# Designing a nanobody against an Aestuariivirga chemotaxis protein

The target, a chemotaxis protein from Aestuariivirga or one domain of it: MSHLPLPVLLSQLSHELGALQLMAADMEATVDDMIERHAGVLDARSIQNLQLLDILNQTLLALAQYAANTAALCSPEWKADGVATVHGITLASLAHRLSRGTGQAVKVEAESYELFSDA

The starting nanobody, numbered sequentially along its chain: DVQLVESGGGVVQPGGSLRLSCVASGYTSNLKNFGWYRQAPGKEREKVAHIGGTGYISYADSAKGRFTISRDESKNTVYLQMNSLRPEDTAAYYCRARDNATYKLYWGQGTLVTVSS

A model of the two together, with the target as the first chain:
């Protein structure tokens, strides 16, 4: 069993949320081209779905910051079983990163992909 | 209404630098996403750089490592710093903004960049 400081586990959560936020932001950055292709005429449902993407993007950023702030407030002396924290998580690569506090996130580091810029 | 005005274009030798500015005026409170686009003669318009409301930044492959997009919210201005310019960067450069309440797009008039030896 692997016991890790709570700040390490929460920092890993913050990294994962930040990586998801970057993916949502990248999708949101393509919206301008989609609007132009439809001659700037979107129906109400399409506008609602784009507003949901904007909310998702903003919420992920806020949750990442919340997790980081919480990690900074926790005593490093309090520890939790990292394996227990991922019980029921079926996405194996995510569970591995969360349970081990790897410092890596969902972002792919393979040679076939370019890194996202940080804002 | 919204108006975007680009400036900073001109003629420069290969390897040179230029800084483009895009000043937004009017009802700007919902303008959260900005981009720089360019169109060379005989080519389709292409995205060069993007900056989103959360501060997310992305670049076209042709711009990475040479161009930098930035934003000064206090001046309602978006910049494109272009370094190590090449002849293939010659184009009209356009600023585009999106209103995130209406999803309407606004374009500037464009500013011409010519890179010639």
């Amino acid at each position: 069993m692997s016991h890790l400081p709570l700040p390490v586990l929460l920092s890993q959560l913050s990294h994962e949320l930040g990586a998801l936020q970057l993916m949502a932001a990248d999708m949101e950055a393509t919206v301008d081209d989609m609007i132009e292709r439809h001659a700037g005429v979107l129906d109400a449902r399409s506008i609602q779905n784009l507003q949901l993407l904007d909310i998702l993007n903003q919420t992920l950023l806020a949750l990442a910051q919340y997790a980081a702030n919480t990690a900074a407030l926790c005593s490093p002396e309090w520890k939790a079983d990292g394996v227990a924290t991922v019980h029921g998580i079926t996405l194996a690569s995510l569970a591995h990163r969360l349970s081990r506090g790897t410092g890596q996130a969902v972002k792919v580091e393979a040679e076939s992909y370019e890194l996202f810029s940080d804002a | 209404d919204v108006q975007l005005v680009e400036s900073g274009g001109g003629v420069v030798q290969p390897g040179g630098s230029l800084r483009l500015s895009c000043v937004a005026s009017g009802y700007t409170s919902n303008l959260k996403n900005f981009g720089w686009y360019r169109q060379a003669p005989g080519k389709e318009r292409e995205k060069v750089a993007h900056i989103g409301g959360t501060g997310y930044i992305s670049y076209a492959d042709s711009a990475k490592g040479r161009f930098t997009i930035s934003r000064d919210e206090s001046k309602n201005t978006v910049y494109l710093q272009m370094n190590s310019l090449r002849p293939e960067d010659t184009a009209a450069y356009y600023c585009r903004a999106r209103d995130n309440a209406t999803y309407k797009l606004y374009w500037g008039q464009g500013t011409l960049v010519t890179v010639s030896s």

The site is mostly helical. The target's E28, D32, D33 and E36 form an acidic patch, with I35, I47 and L50 offering nonpolar surface to one side and Q21, A25, Q58 and L61 lying to the other.

Every structure and outcome here is a model's prediction, plausible but unverified by experiment. Each variant is compared with the parent, the best design so far.

## Around CDR2

Does G55A, in CDR2, leave the nanobody's affinity intact?

Prediction: No, affinity drops. G55 has no stable contact with the target, yet with alanine the model cannot place the binder reliably. Perhaps the loop needs a backbone shape that glycine adopts most easily.

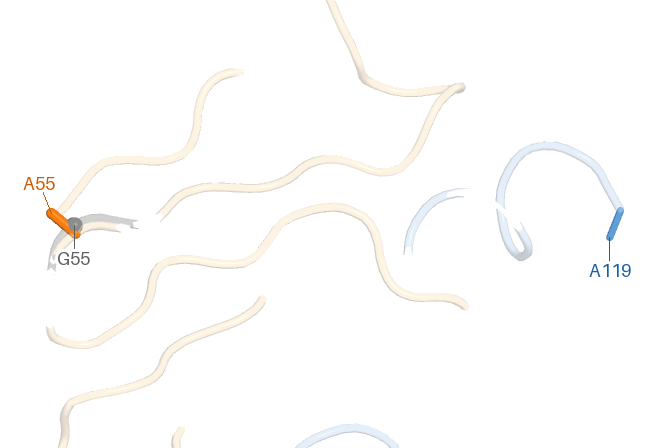
G55A near the target's A119, with the old side chain gray, the new one orange and target residues blue. Only one of the repeated predictions is pictured each time, with dashes for its possible hydrogen bonds; the text goes by what most predictions agree on, which may be fewer bonds.

Can you say whether T54I in CDR2, together with R96H in CDR3, raises binding?

Prediction: It doesn't; it lowers it sharply. In the parent, T54 hydrogen-bonds to the target's Q21 and rests on L61, while R96 forms salt bridges with the target's D33 and E36. Isoleucine lacks the hydroxyl and histidine is mostly uncharged. No dependable pose emerges, and either substitution could be responsible.

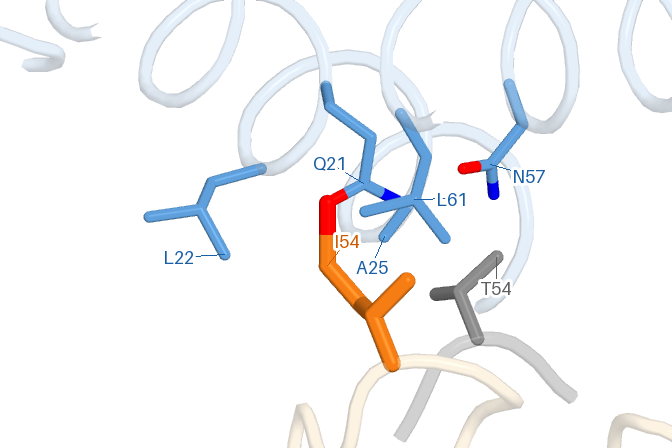
T54I with the target's Q21, N57 and L61.

If H50M were made in CDR2, would binding suffer?

Prediction: Yes, it would. H50 lies against the target's A29. Flexible methionine may fill that space less well than a flat ring, though the variant's placement is too uncertain to tell.

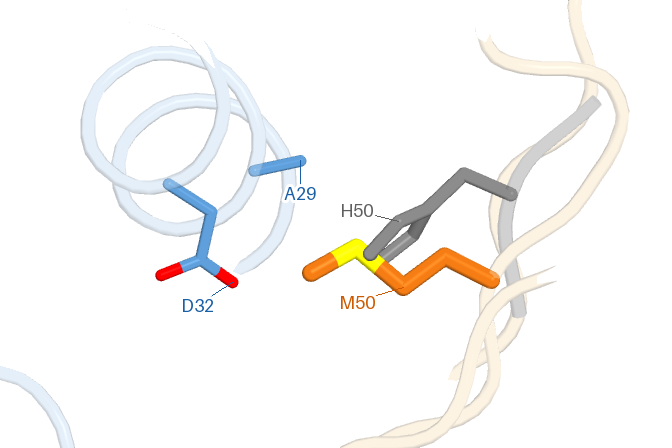
H50M beside the target's A29 and D32.

Does G55I leave affinity intact?

Prediction: No, affinity falls steeply, and the complex is again unresolved. Branched isoleucine costs more than alanine, suggesting that this position has little tolerance for a side chain.

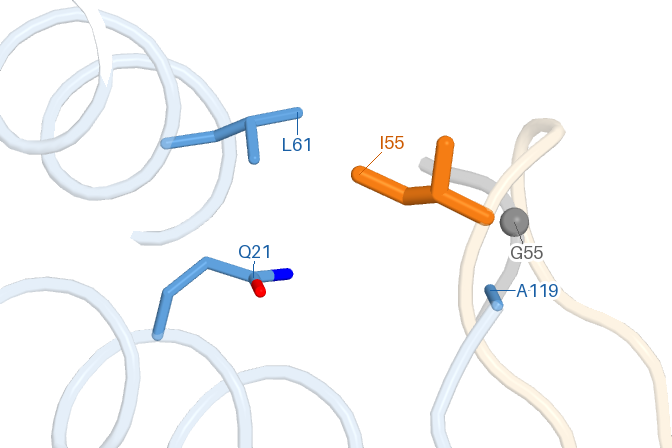
G55I laid onto the parent's pose, with the target's Q21, L61 and A119.

## The flanks of the acidic patch

Would you say that S58A in CDR2, with L105F in CDR3, raises binding?

Prediction: It does. S58 only grazes the target's A29, and alanine makes no lasting contact. F105 keeps leucine's packing on the target's D32, I35 and E36 and also reaches A39. The binder shifts, giving up a few contacts while its N100 gains a hydrogen bond to Q51 and its W107 one to E36. The larger ring plausibly helps, but neither substitution is tested alone. Both enter the parent.

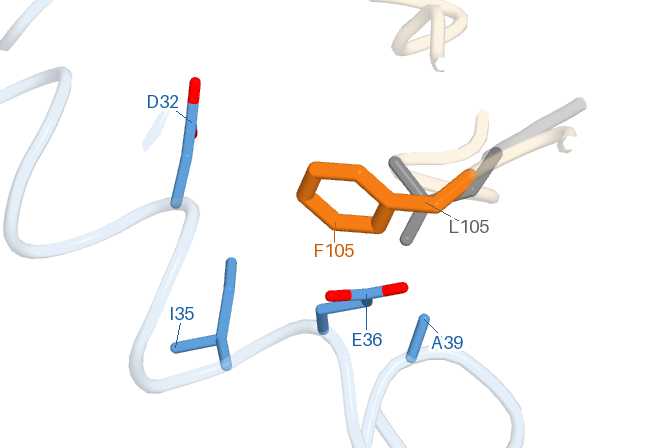
L105F against the target's D32, I35, E36 and A39.

If Y59V in CDR2 and Y103F in CDR3 were made, would binding suffer?

Prediction: Yes, binding would weaken. Y59 has no regular partner, and valine just brushes the target's Y113. Y103 packs against the target's I35, I47, L50 and Q51 and hydrogen-bonds to the L50 backbone. Phenylalanine, lacking the hydroxyl, loses that bond and the I35 contact, a likely cause, although Y59V may contribute.

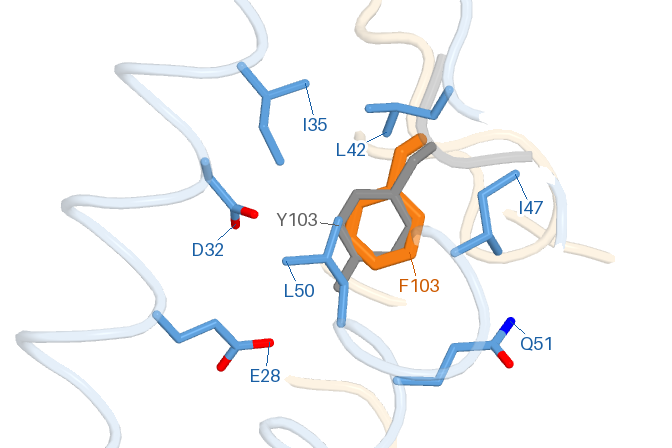
Y103F among the target's I35, I47, L50 and Q51.

Do N33Y in CDR1 and Y56W in CDR2 leave affinity intact?

Prediction: Yes, affinity is about the same. The binder's position 33 trades a hydrogen bond to the target's D32 for packing against it. Y56 lies on the target's L22, A25 and D26, whereas tryptophan lies on A25 and N57 and hydrogen-bonds to D54. The binder's Y37 and T54 lose hydrogen bonds as it moves, so gains and losses may cancel. The parent stays.

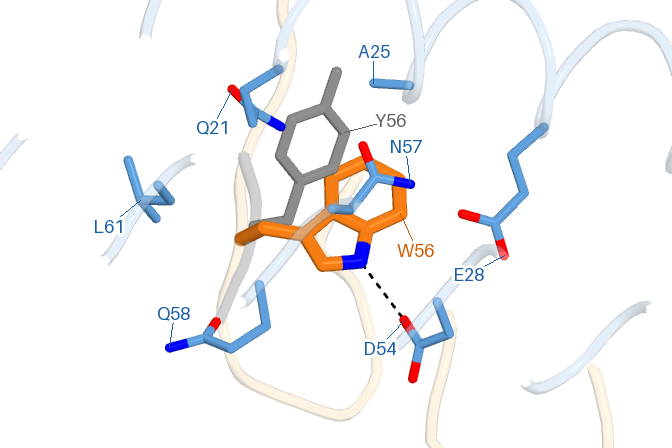
Y56W near the target's A25, D54 and N57, with the old binder laid onto the new pose.

Can you say whether Y103L raises binding?

Prediction: It doesn't; it lowers it. Like phenylalanine, leucine keeps the target's I47, L50 and Q51 but loses I35 and the backbone hydrogen bond. Nonpolar packing alone seems insufficient here.

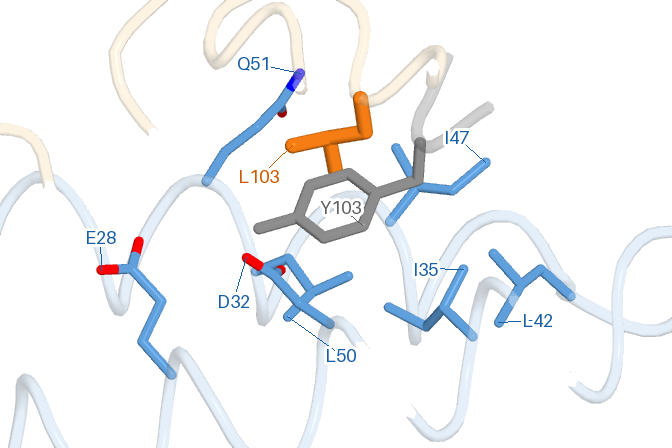
Y103L with the target's I35, I47, L50 and Q51.

If T54S were made, would binding suffer?

Prediction: No, it would hold roughly steady. Threonine hydrogen-bonds to the target's Q21 and touches N57, Q58 and L61; the smaller serine keeps only Q58. In the shifted pose, new hydrogen bonds from the binder's N33 and Y56 may compensate. Threonine is retained.

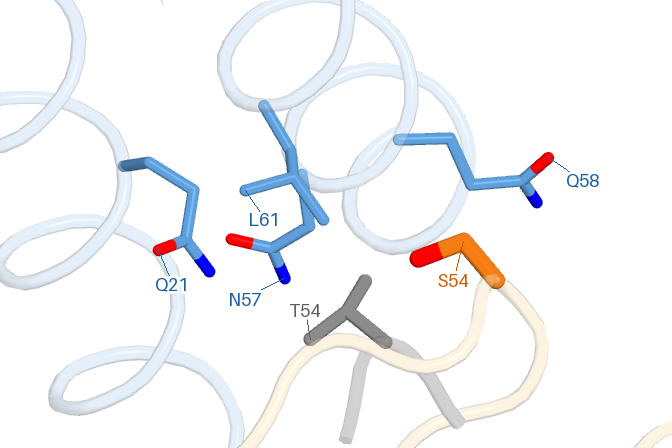
T54S with the target's Q21, N57, Q58 and L61.

Does Y103H leave affinity intact?

Prediction: No, affinity drops heavily, and the model finds no convincing pose. Histidine is shorter and more polar than tyrosine, so it may supply neither the bond to the target's L50 backbone nor the packing that leucine preserves.

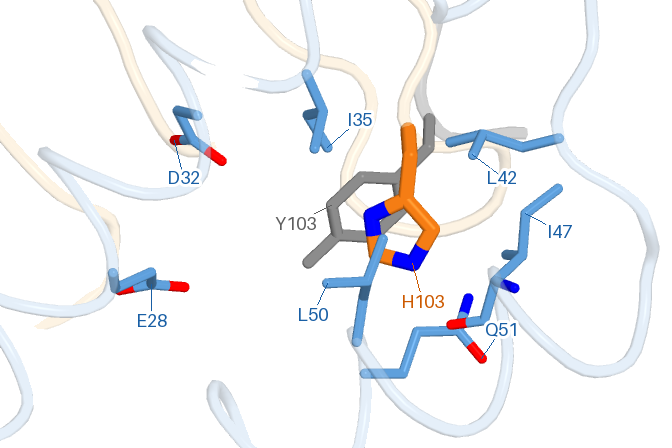
Y103H laid onto the parent's pose, near the target's I35, I47 and L50.

## The acidic patch

Would you say that R96H with N100Q, both in CDR3, raises binding?

Prediction: It doesn't; binding is much weaker. R96 pairs with the target's D33 and E36, and the N100 backbone bonds to Q51. The variant cannot be positioned with confidence. Glutamine could in principle keep a backbone bond, so suspicion falls on the lost charge, without proof.

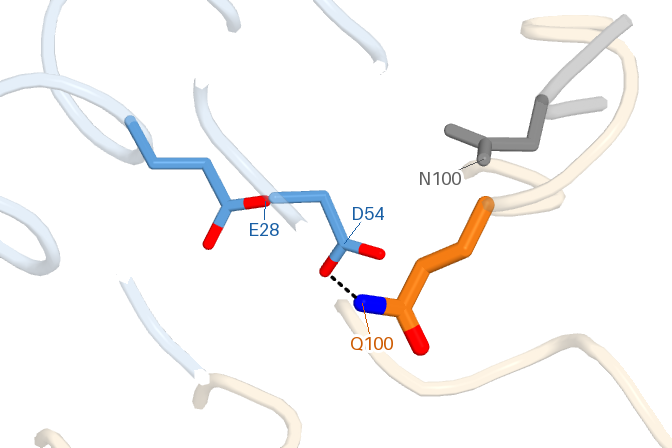
N100Q near the target's E28 and D54.

If R98G were made in CDR3, would binding suffer?

Prediction: Yes, severely. R98 forms salt bridges with the target's E28 and D32. Glycine removes both charge and reach and may loosen the loop, leaving no well-defined complex.

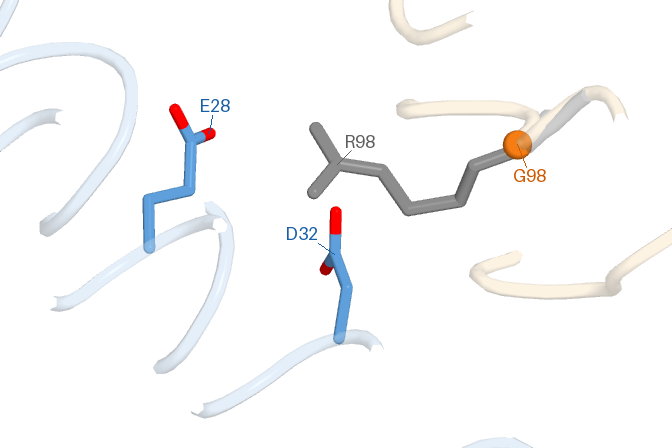
R98G laid onto the parent's pose, beside the target's E28 and D32.

Does N33K leave affinity intact?

Prediction: No, affinity actually increases. Asparagine offers one hydrogen bond to the target's D32, whereas lysine forms salt bridges with both E28 and D32. As the binder moves, its R98 also reaches the target's D54, though its H50 and T54 lose contacts. Added positive charge appears to suit this patch, and K33 joins the parent.

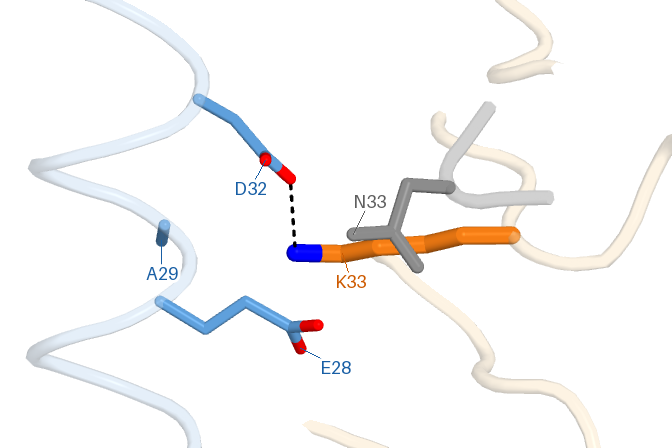
N33K with the target's E28, A29 and D32.

## The CDR2 and CDR3 contacts

Can you say whether T54N raises binding?

Prediction: It does. In this parent, threonine merely leans on the target's Q58. Asparagine keeps that contact and adds a hydrogen bond to the Q58 backbone, probably because its amide reaches farther than a threonine or serine hydroxyl. The binder's K47 and I57 also gain hydrogen bonds, to the target's T30 and Q21. N54 is carried forward.

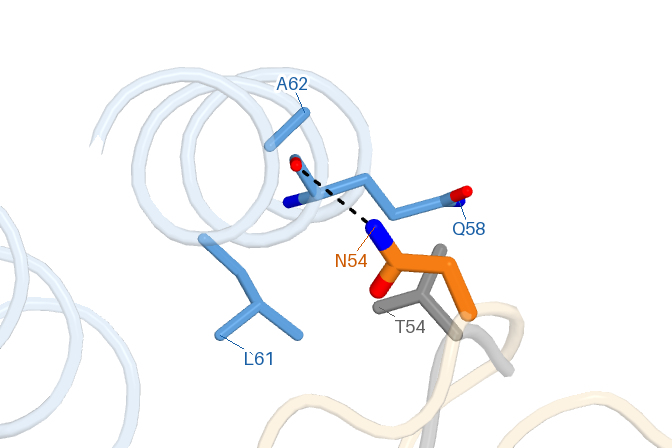
T54N beside the target's Q58, L61 and A62.

If R98L and Y103P were made, would binding suffer?

Prediction: Yes, greatly, with no trustworthy pose remaining. Leucine cannot replace the salt bridges from R98 to the target's E28, D32 and D54. Proline removes the hydroxyl that can bond to L50 and constrains the loop. Either might be enough.

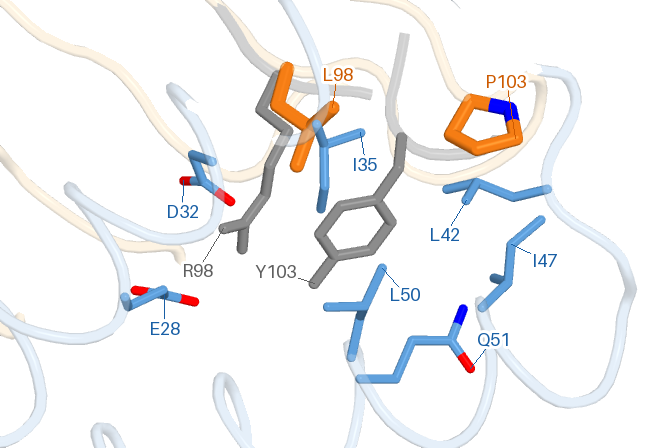
R98L and Y103P laid onto the parent's pose, with the target's E28, D32 and L50.

Do R96G and N100I leave affinity intact?

Prediction: No, affinity plunges. Glycine gives up the salt bridges to the target's D33 and E36, and isoleucine lacks the amide of N100, which now hydrogen-bonds to the target's D54. The binder's placement becomes uncertain, and the two effects cannot be separated.

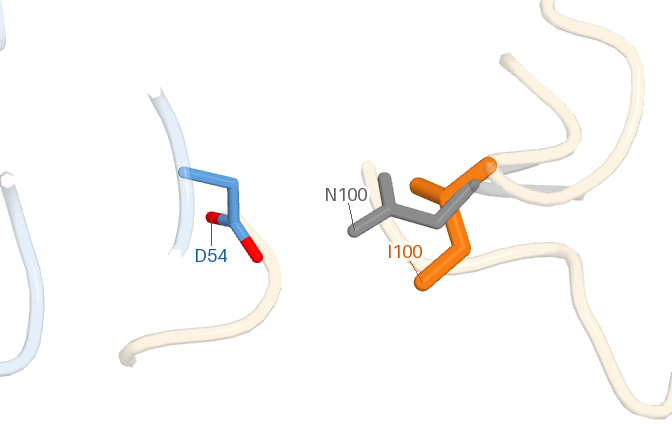
N100I near the target's D54.

Would you say that F105H raises binding?

Prediction: It doesn't; it lowers it. Phenylalanine covers the target's D32, I35 and E36, while histidine touches only D32. The binder's Y37 and K47 also lose hydrogen bonds. A smaller, polar ring seems a poor match for I35.

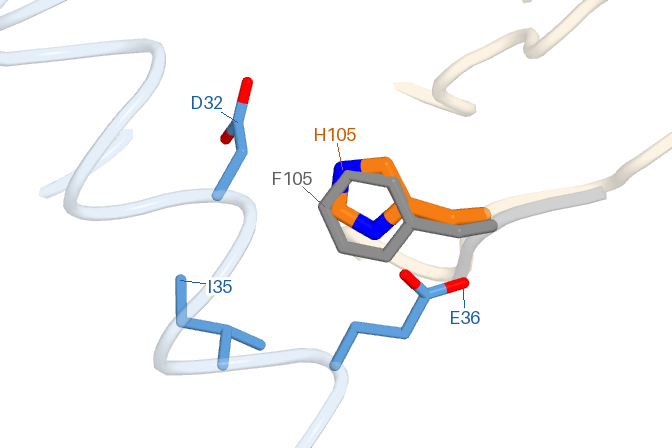
F105H with the target's D32, I35 and E36.

## The whole interface

The best design carries N33K, T54N, S58A and L105F. It is predicted to bind far better than the start, with moderate confidence in its interface.

Its sequence: DVQLVESGGGVVQPGGSLRLSCVASGYTSNLKKFGWYRQAPGKEREKVAHIGGNGYIAYADSAKGRFTISRDESKNTVYLQMNSLRPEDTAAYYCRARDNATYKFYWGQGTLVTVSS

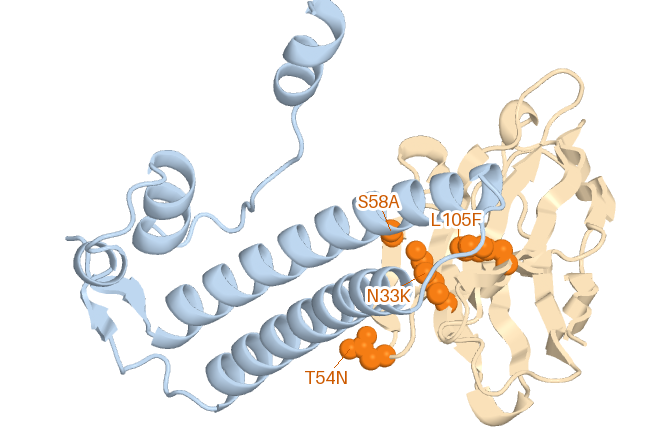
The final complex, with the target pale blue, the binder pale orange and side chains that differ from the start as orange spheres.

So what does this target want? Above all, the predictions favor long, positive side chains facing its acidic patch: the binder's K33 and R98 at E28 and D32, R96 at D33 and E36, and framework K47 at D33. Every variant lacking R96 or R98 fares much worse, although R96 is never changed alone.

Beside those charges, the predictions favor a large nonpolar ring at binder position 105, over the target's I35, and tyrosine at 103, which both packs on L50 and bonds to its backbone. In CDR2 they favor asparagine at 54 to reach the target's Q58 backbone, with an aromatic residue at 56 lying across A25.

They argue against removing either arginine, adding a side chain at G55, putting methionine at 50, replacing Y103, or using histidine at 105.